# Fitting a nanobody to a Hint domain protein

The target is a Hedgehog/Intein (Hint) domain-containing protein from Roseobacteraceae, or possibly one domain of it. The site combines largely hydrophobic strands with loops carrying several charged residues.

Target: MDTQHKLVTRDHGLQPILRVSRTRLLRSDLQTHPEFAPVVIPPDAFGPSIPGHHVRLSPNSLVLYRSPRAELYYGTNEVLVPGTVLADPMPLRRPGDSTFVYTQILMQRHELLCVEGMWVGSLFVADFNAVCADEDPKIAAALGAGPAVAARPVLTQAEARALVDQDLGKAQPDLLRDAPKHTP

Starting nanobody: QLQLVETGGGLVKPGGSLRLSCVVSGFNVGNRVMAWVRQAPGKELEWVSTIEPGGEGTYYEDSVRGRFTISTDNAKNTLYLQMSSLKPEDTAVYYCARFELYDDDGSSWHDPWGQGTQVTVSS

Predicted structure:
Amino acid sequence: MDTQHKLVTRDHGLQPILRVSRTRLLRSDLQTHPEFAPVVIPPDAFGPSIPGHHVRLSPNSLVLYRSPRAELYYGTNEVLVPGTVLADPMPLRRPGDSTFVYTQILMQRHELLCVEGMWVGSLFVADFNAVCADEDPKIAAALGAGPAVAARPVLTQAEARALVDQDLGKAQPDLLRDAPKHTP
Amino acid sequence: QLQLVETGGGLVKPGGSLRLSCVVSGFNVGNRVMAWVRQAPGKELEWVSTIEPGGEGTYYEDSVRGRFTISTDNAKNTLYLQMSSLKPEDTAVYYCARFELYDDDGSSWHDPWGQGTQVTVSS
């Protein structure tokens, strides 16, 4: 038996896929915009074997993060954080490593989809997609029709980094002090 | 090799109970989001229940909440669905699946299916 056109979502069970979009990034794109390189989530980042392997995500991917501390700040213990908070960008060491295809899944609502035990947001309006829209008008049209309401509160990179650092027991984030431009 | 084998279906009267089992090989059920889905004759697939890795969360379709319980046994690499207070509307073929979007160099959201197990609730 075949399951076509549907994915299990965290909030709404099986939901139809409305569109699958692919965005190709070449080495020249990543040389101009190195911030678009994938981030690599290490094994066990969310607990034993979650993920079970290294997982590559686009830097604009939104990942579900659970924290009792988030309830105090945002009224819910579940928030969405950018992938860049959870992992370092993949280094560009070889020409072959600089060609990437990001697959984005459009659904009726912004949904949470499971990737290696993590919940990752479906297509949502994001700066990454806006940059790629200049190269492909069909992507720009699809994004204009996509969901505008996020499945959870979406934290900025600064908010997410502060929350994650506090949960790990680190000192208050350095976001409010004048950080050096180089490592000590 | 990836393989999922559903068992435990059968004929049961309304109000009765069944426990479905899904024995998995090829991956560890405790590390994946696992789900039960069902398909009644002439109908589309319907999601029934989902369990997160390590039992972190369990979720149920509204019509089965309070009657069905999803669980795993990691030592046996087996997913279960305990069904109670069964109704004629629960009649379907039940499938287990790993419903994950797996992305190591691209994306894959196509999950393998087992053969399913028939549950029939009838007087």

All structures and binding outcomes here are computed predictions, not measurements. Numbering is sequential along each chain, without an antibody scheme. Substitutions are always in the nanobody, and each mutant is built from and compared with the reference, the best design so far.

## Phe99Trp + Tyr102Thr

Is it true that Phe99Trp + Tyr102Thr would leave binding unaffected?

Result: No, predicted binding drops. In CDR3, Phe99 rests on target Val8 and Leu14, while Tyr102 only grazes target Glu116. Tryptophan may be too bulky, but the mutant cannot be placed reliably.

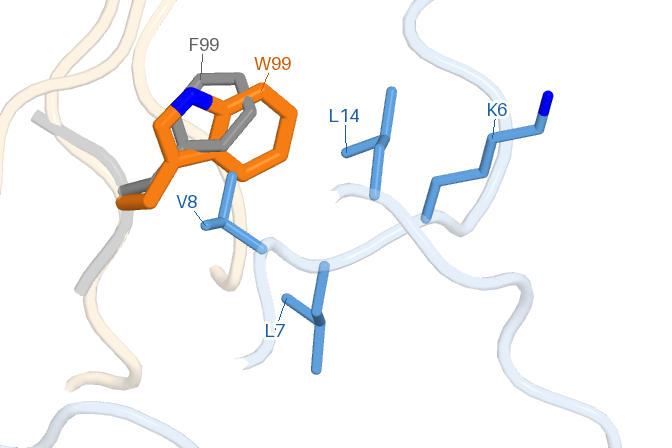
Phe99Trp, with the old side chain gray and the new orange, beside target Val8 and Leu14 in blue. Here and below, any dashes link polar atoms that lie close in one sampled model; the text follows the consensus of the predictions, so the two can differ.

## Glu100Arg + Asp103Leu

What happens to affinity when Glu100Arg + Asp103Leu is introduced?

Result: Predicted affinity falls sharply. Glu100 lies against target Cys114 and Glu116 and hydrogen-bonds to the target's Gly117 backbone, whereas Asp103 is peripheral. Losing Glu100's contacts is the likelier cause, though no dependable complex emerges.

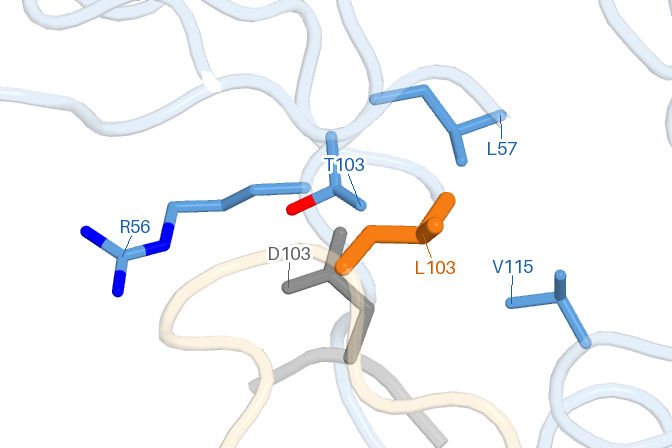
Asp103Leu with target Arg56, Leu57 and Thr103.

## Val33Tyr + Glu52Asp + Leu101Ile + His110Asp

Would this mutant bind more weakly than the reference, or more strongly?

Result: Much more weakly, the prediction suggests. Val33 touches target Cys114 and Trp119, Glu52 pairs with target Arg10 and Arg66, and Leu101 meets target Ile105 and Val115. His110 hardly makes contact. With no clear binding position, the blame cannot be divided.

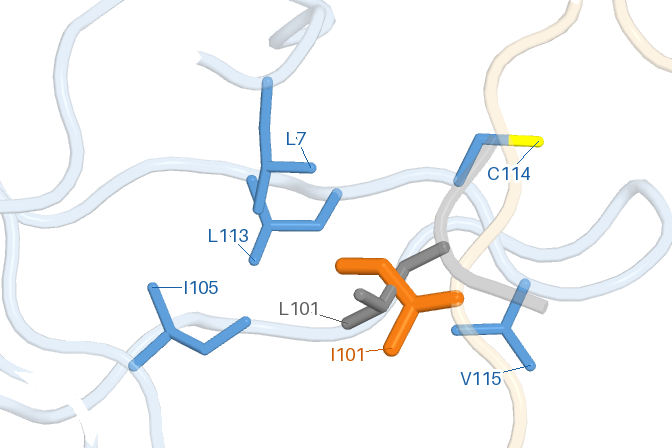
Leu101Ile with target Ile105, Cys114 and Val115.

## Asp103Arg + Asp105Trp

Is binding preserved with Asp103Arg + Asp105Trp?

Result: No, modelled binding is reduced. Asp103 merely brushes target Val55 and Arg56, and Asp105 has no lasting partner. The mutant's placement is uncertain, and contacts do not explain the loss.

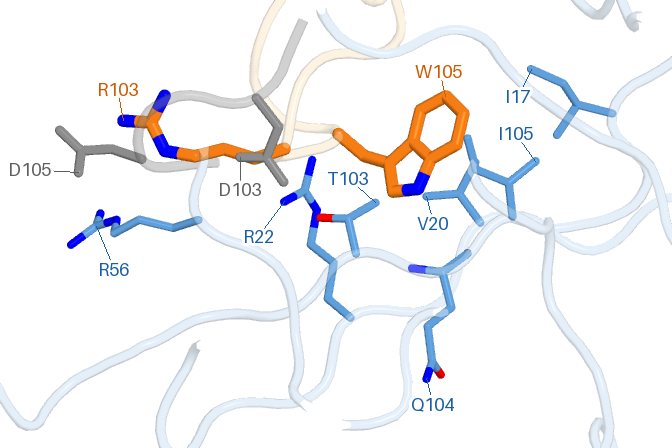
Asp103Arg + Asp105Trp overlaid on the reference pose, with target Arg22, Arg56 and Thr103.

## Phe99Trp + His110Ser

Would Phe99Trp + His110Ser leave binding unaffected?

Result: No, binding is expected to drop. His110 only skims target Thr3. Both Trp99 mutants lack a settled position, hinting at crowding by target Val8 and Leu14, although neither isolates the tryptophan.

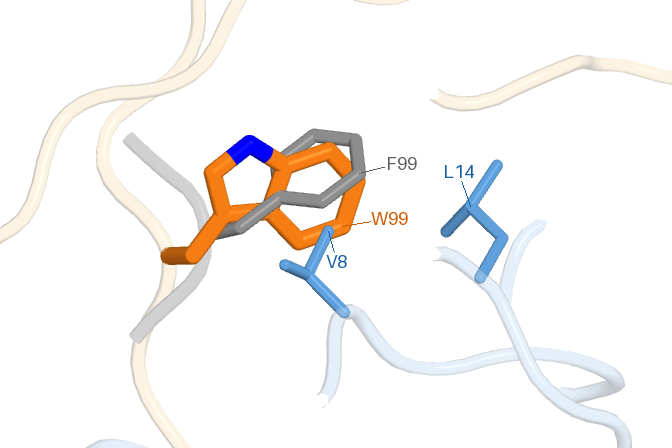
Phe99Trp with target Val8 and Leu14.

## Pro53Met

What does Pro53Met do to affinity?

Result: Computed affinity falls steeply. Pro53 in CDR2 sits against target Ile50, and the mutant has no trustworthy placement. Proline's compact ring may hold a loop shape that flexible methionine cannot.

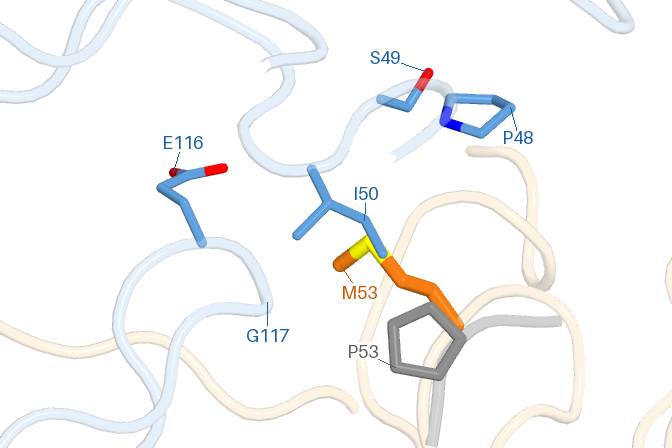
Pro53Met with target Ile50, Glu116 and Gly117.

## Asn31Tyr

Would Asn31Tyr make binding weaker or stronger?

Result: Stronger, by prediction. Asn31 in CDR1 touches target Ser49, and tyrosine also reaches target Pro48, plausibly because its ring offers more surface. Arg32 gains a hydrogen bond to the target's Ser49 backbone, and framework Leu45 meets target Leu14. This becomes the reference.

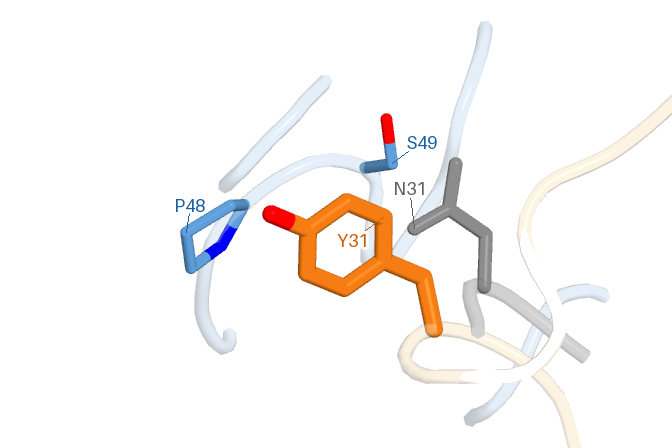
Asn31Tyr with target Pro48 and Ser49.

## Glu56Leu + Leu101Ile

Is binding preserved with Glu56Leu + Leu101Ile?

Result: Preserved and improved, as modelled. Ile101 keeps leucine's hydrophobic partners and its backbone hydrogen bond to target Cys114, while position 56 still only grazes target Arg66. Val33 gains target Gly117, and Arg32 loses its new hydrogen bond. These changes do not clearly explain the gain. Both substitutions carry forward.

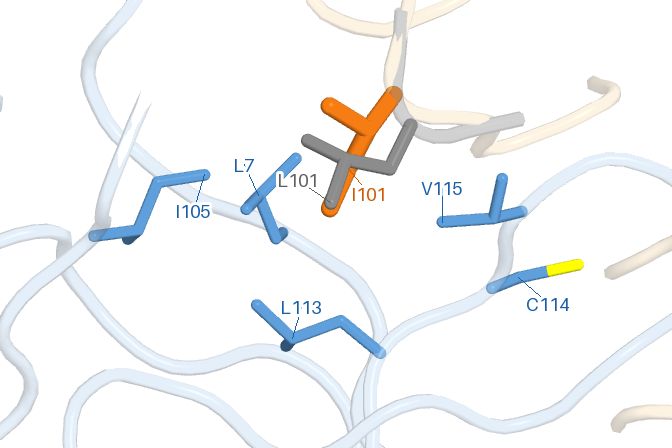
Leu101Ile with target Leu7, Ile105, Leu113 and Val115.

## Glu52Asp

Is it true that Glu52Asp would leave binding unaffected?

Result: No, predicted binding drops greatly. Glu52 forms salt bridges with target Arg10 and Arg66, and both touches and hydrogen-bonds to target Trp119. Aspartate keeps the charge but, one carbon shorter, probably cannot reach them all. No reliable complex forms in the model.

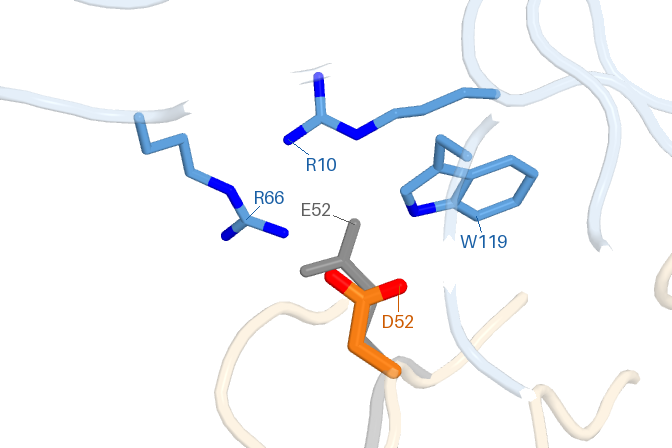
Glu52Asp overlaid on the reference pose, with target Arg10, Arg66 and Trp119.

## Arg32Trp

What happens to affinity with Arg32Trp?

Result: Expected affinity falls sharply. Arg32 lies against target Glu116 and forms a salt bridge with it. Neutral tryptophan cannot supply that pairing, which may be why the mutant's position is unresolved.

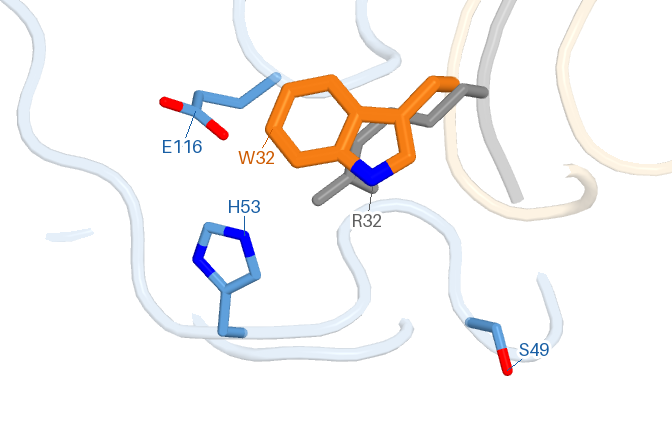
Arg32Trp with target Ser49, His53 and Glu116.

## Arg32Asn

Would the Arg32Asn mutant bind more weakly or more strongly?

Result: Far more weakly, by prediction. Asparagine loses target Glu116 and finds no stable partner. Val33 and Pro53 also lose target Gly117, and Ile101 loses target Val115. Polarity apparently cannot replace arginine's charge and reach.

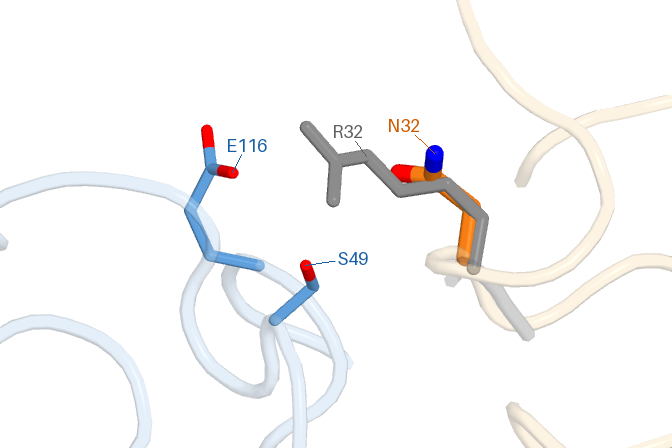
Arg32Asn with target Ser49 and Glu116.

## Tyr31Leu + Leu56Asp

Is binding preserved with Tyr31Leu + Leu56Asp?

Result: No, computed binding is greatly reduced. The aromatic ring against target Ser49 is gone, and an acid near target Arg66 does not rescue the mutant. Its placement is uncertain, and either substitution could be responsible.

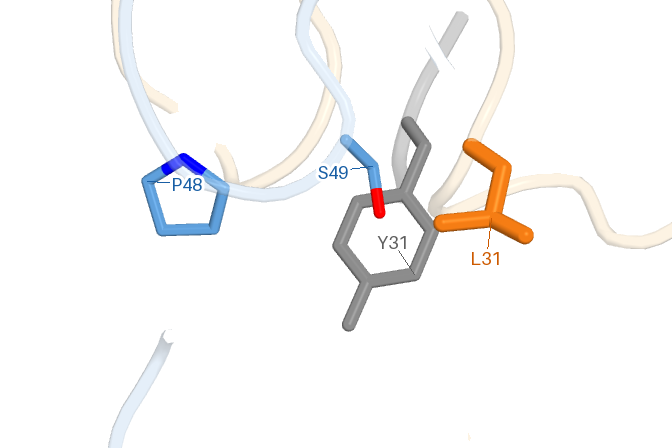
Tyr31Leu with target Pro48 and Ser49.

## Arg32Val

Would Arg32Val leave binding unchanged?

Result: No, modelled binding drops steeply. Valine makes no lasting contact, and Val33 loses target Gly117. Aromatic, polar and aliphatic replacements all fare badly, pointing to the missing salt bridge with target Glu116.

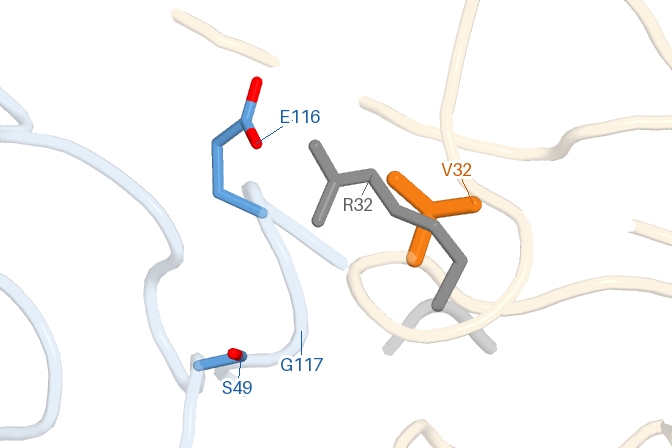
Arg32Val with target Ser49, Glu116 and Gly117.

## Phe99Val

What happens to affinity when Phe99Val is introduced?

Result: Predicted affinity rises. Valine keeps target Val8 but gives up target Leu7 and Leu14. Leu56 now settles against target Arg66, while Val33 and Pro53 lose target Gly117. A smaller side chain may relieve crowding, though the contacts do not establish this. Val99 joins the reference.

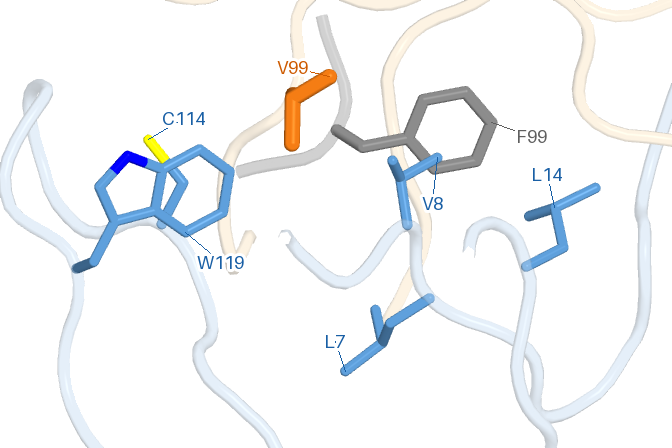
Phe99Val with target Leu7, Val8 and Leu14.

## Ile101Leu + Ser108Leu + Trp109Pro + Asp111Phe

Would this mutant bind more weakly than the reference, or more strongly?

Result: More strongly, as computed. The nanobody shifts, and Leu101 trades target Leu113 for Leu7 while keeping its backbone bond. Leu108 reaches target Ile17, where serine had no steady partner. Pro109 meets target Leu7, abandoning tryptophan's contacts with target Val20, Thr103 and Ile105. Phe111 covers target Val8 and Leu14, replacing a marginal aspartate.

Elsewhere, Tyr102 gains target Thr103, Glu100 escapes the like charge of target Glu116, and Asp103 loses a salt bridge to target Arg22. Redistributed hydrophobic contact and less repulsion may both help, but no single substitution can be credited. All four carry forward.

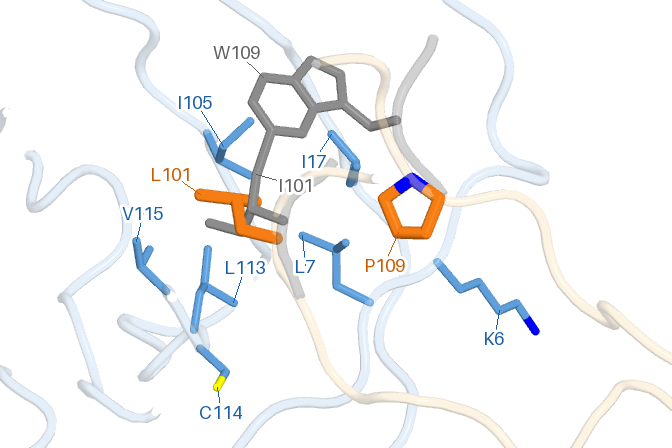
Ile101Leu + Trp109Pro with target Leu7, Ile17 and Ile105.

## Pro53Met in the current reference

Is binding preserved with Pro53Met in this setting?

Result: No, predicted binding is reduced. Methionine still touches target Ile50, but Tyr102 loses target Thr103 and Pro109 loses target Leu7. Glu100 gains a hydrogen bond to the target's Gly117 backbone yet again approaches negatively charged target Glu116. The cost seems to lie in how the whole nanobody sits.

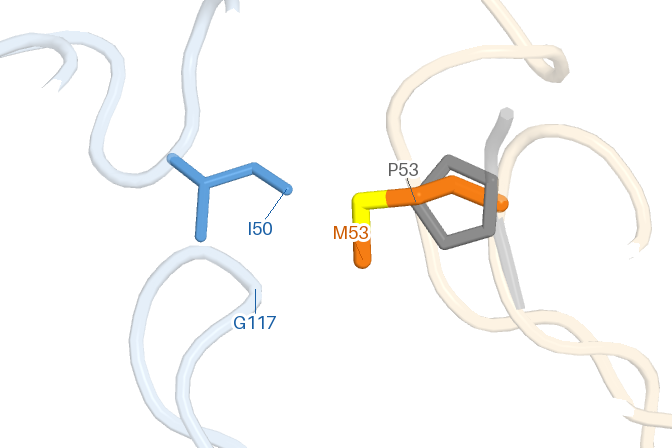
Pro53Met with target Ile50 and Gly117.

## Glu52Leu

Is it true that Glu52Leu would leave binding unaffected?

Result: No, expected binding drops sharply. Leucine can neither pair with target Arg10 and Arg66 nor accept a side-chain hydrogen bond from target Trp119, which probably explains why no convincing complex emerges.

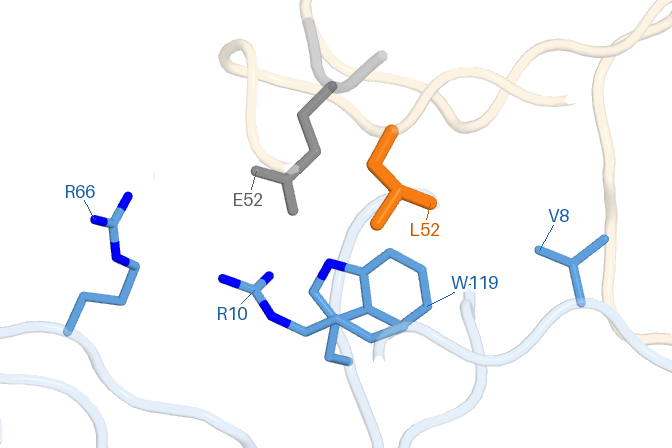
Glu52Leu with target Arg10, Arg66 and Trp119.

## What this target wants from a binder

The best design is Asn31Tyr + Glu56Leu + Phe99Val + Ser108Leu + Trp109Pro + Asp111Phe, with position 101 back to leucine. It is predicted to bind far better than the start.

Final nanobody: QLQLVETGGGLVKPGGSLRLSCVVSGFNVGYRVMAWVRQAPGKELEWVSTIEPGGLGTYYEDSVRGRFTISTDNAKNTLYLQMSSLKPEDTAVYYCARVELYDDDGSLPHFPWGQGTQVTVSS

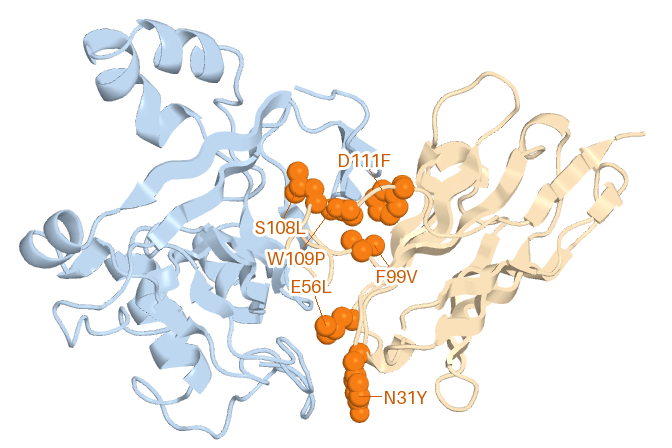
The final complex, with the target pale blue, the nanobody pale orange and side chains that differ from the start as orange spheres.

The predictions favor glutamate at binder position 52, apparently for both charge and reach toward target Arg10, Arg66 and Trp119. They also favor proline at 53, tyrosine at 31 and arginine at 32, although Arg32's salt bridge is not among the final contacts. Val33, Tyr59 and framework Glu44, Leu45 and Trp47 also line the interface, but none is tested alone.

In CDR3, they favor hydrophobic side chains over target Leu7, Val8, Leu14, Ile17 and Ile105: a small valine at 99, leucine or isoleucine at 101 with its backbone bonded to target Cys114, and Leu108, Pro109 and Phe111 as a group. Leu56 in CDR2 is likewise supported only in combination.

The predictions argue against shortening or neutralizing Glu52, replacing Arg32 with a neutral residue and putting methionine at 53. Less certainly, they also disfavor tryptophan at 99 and arginine at 100.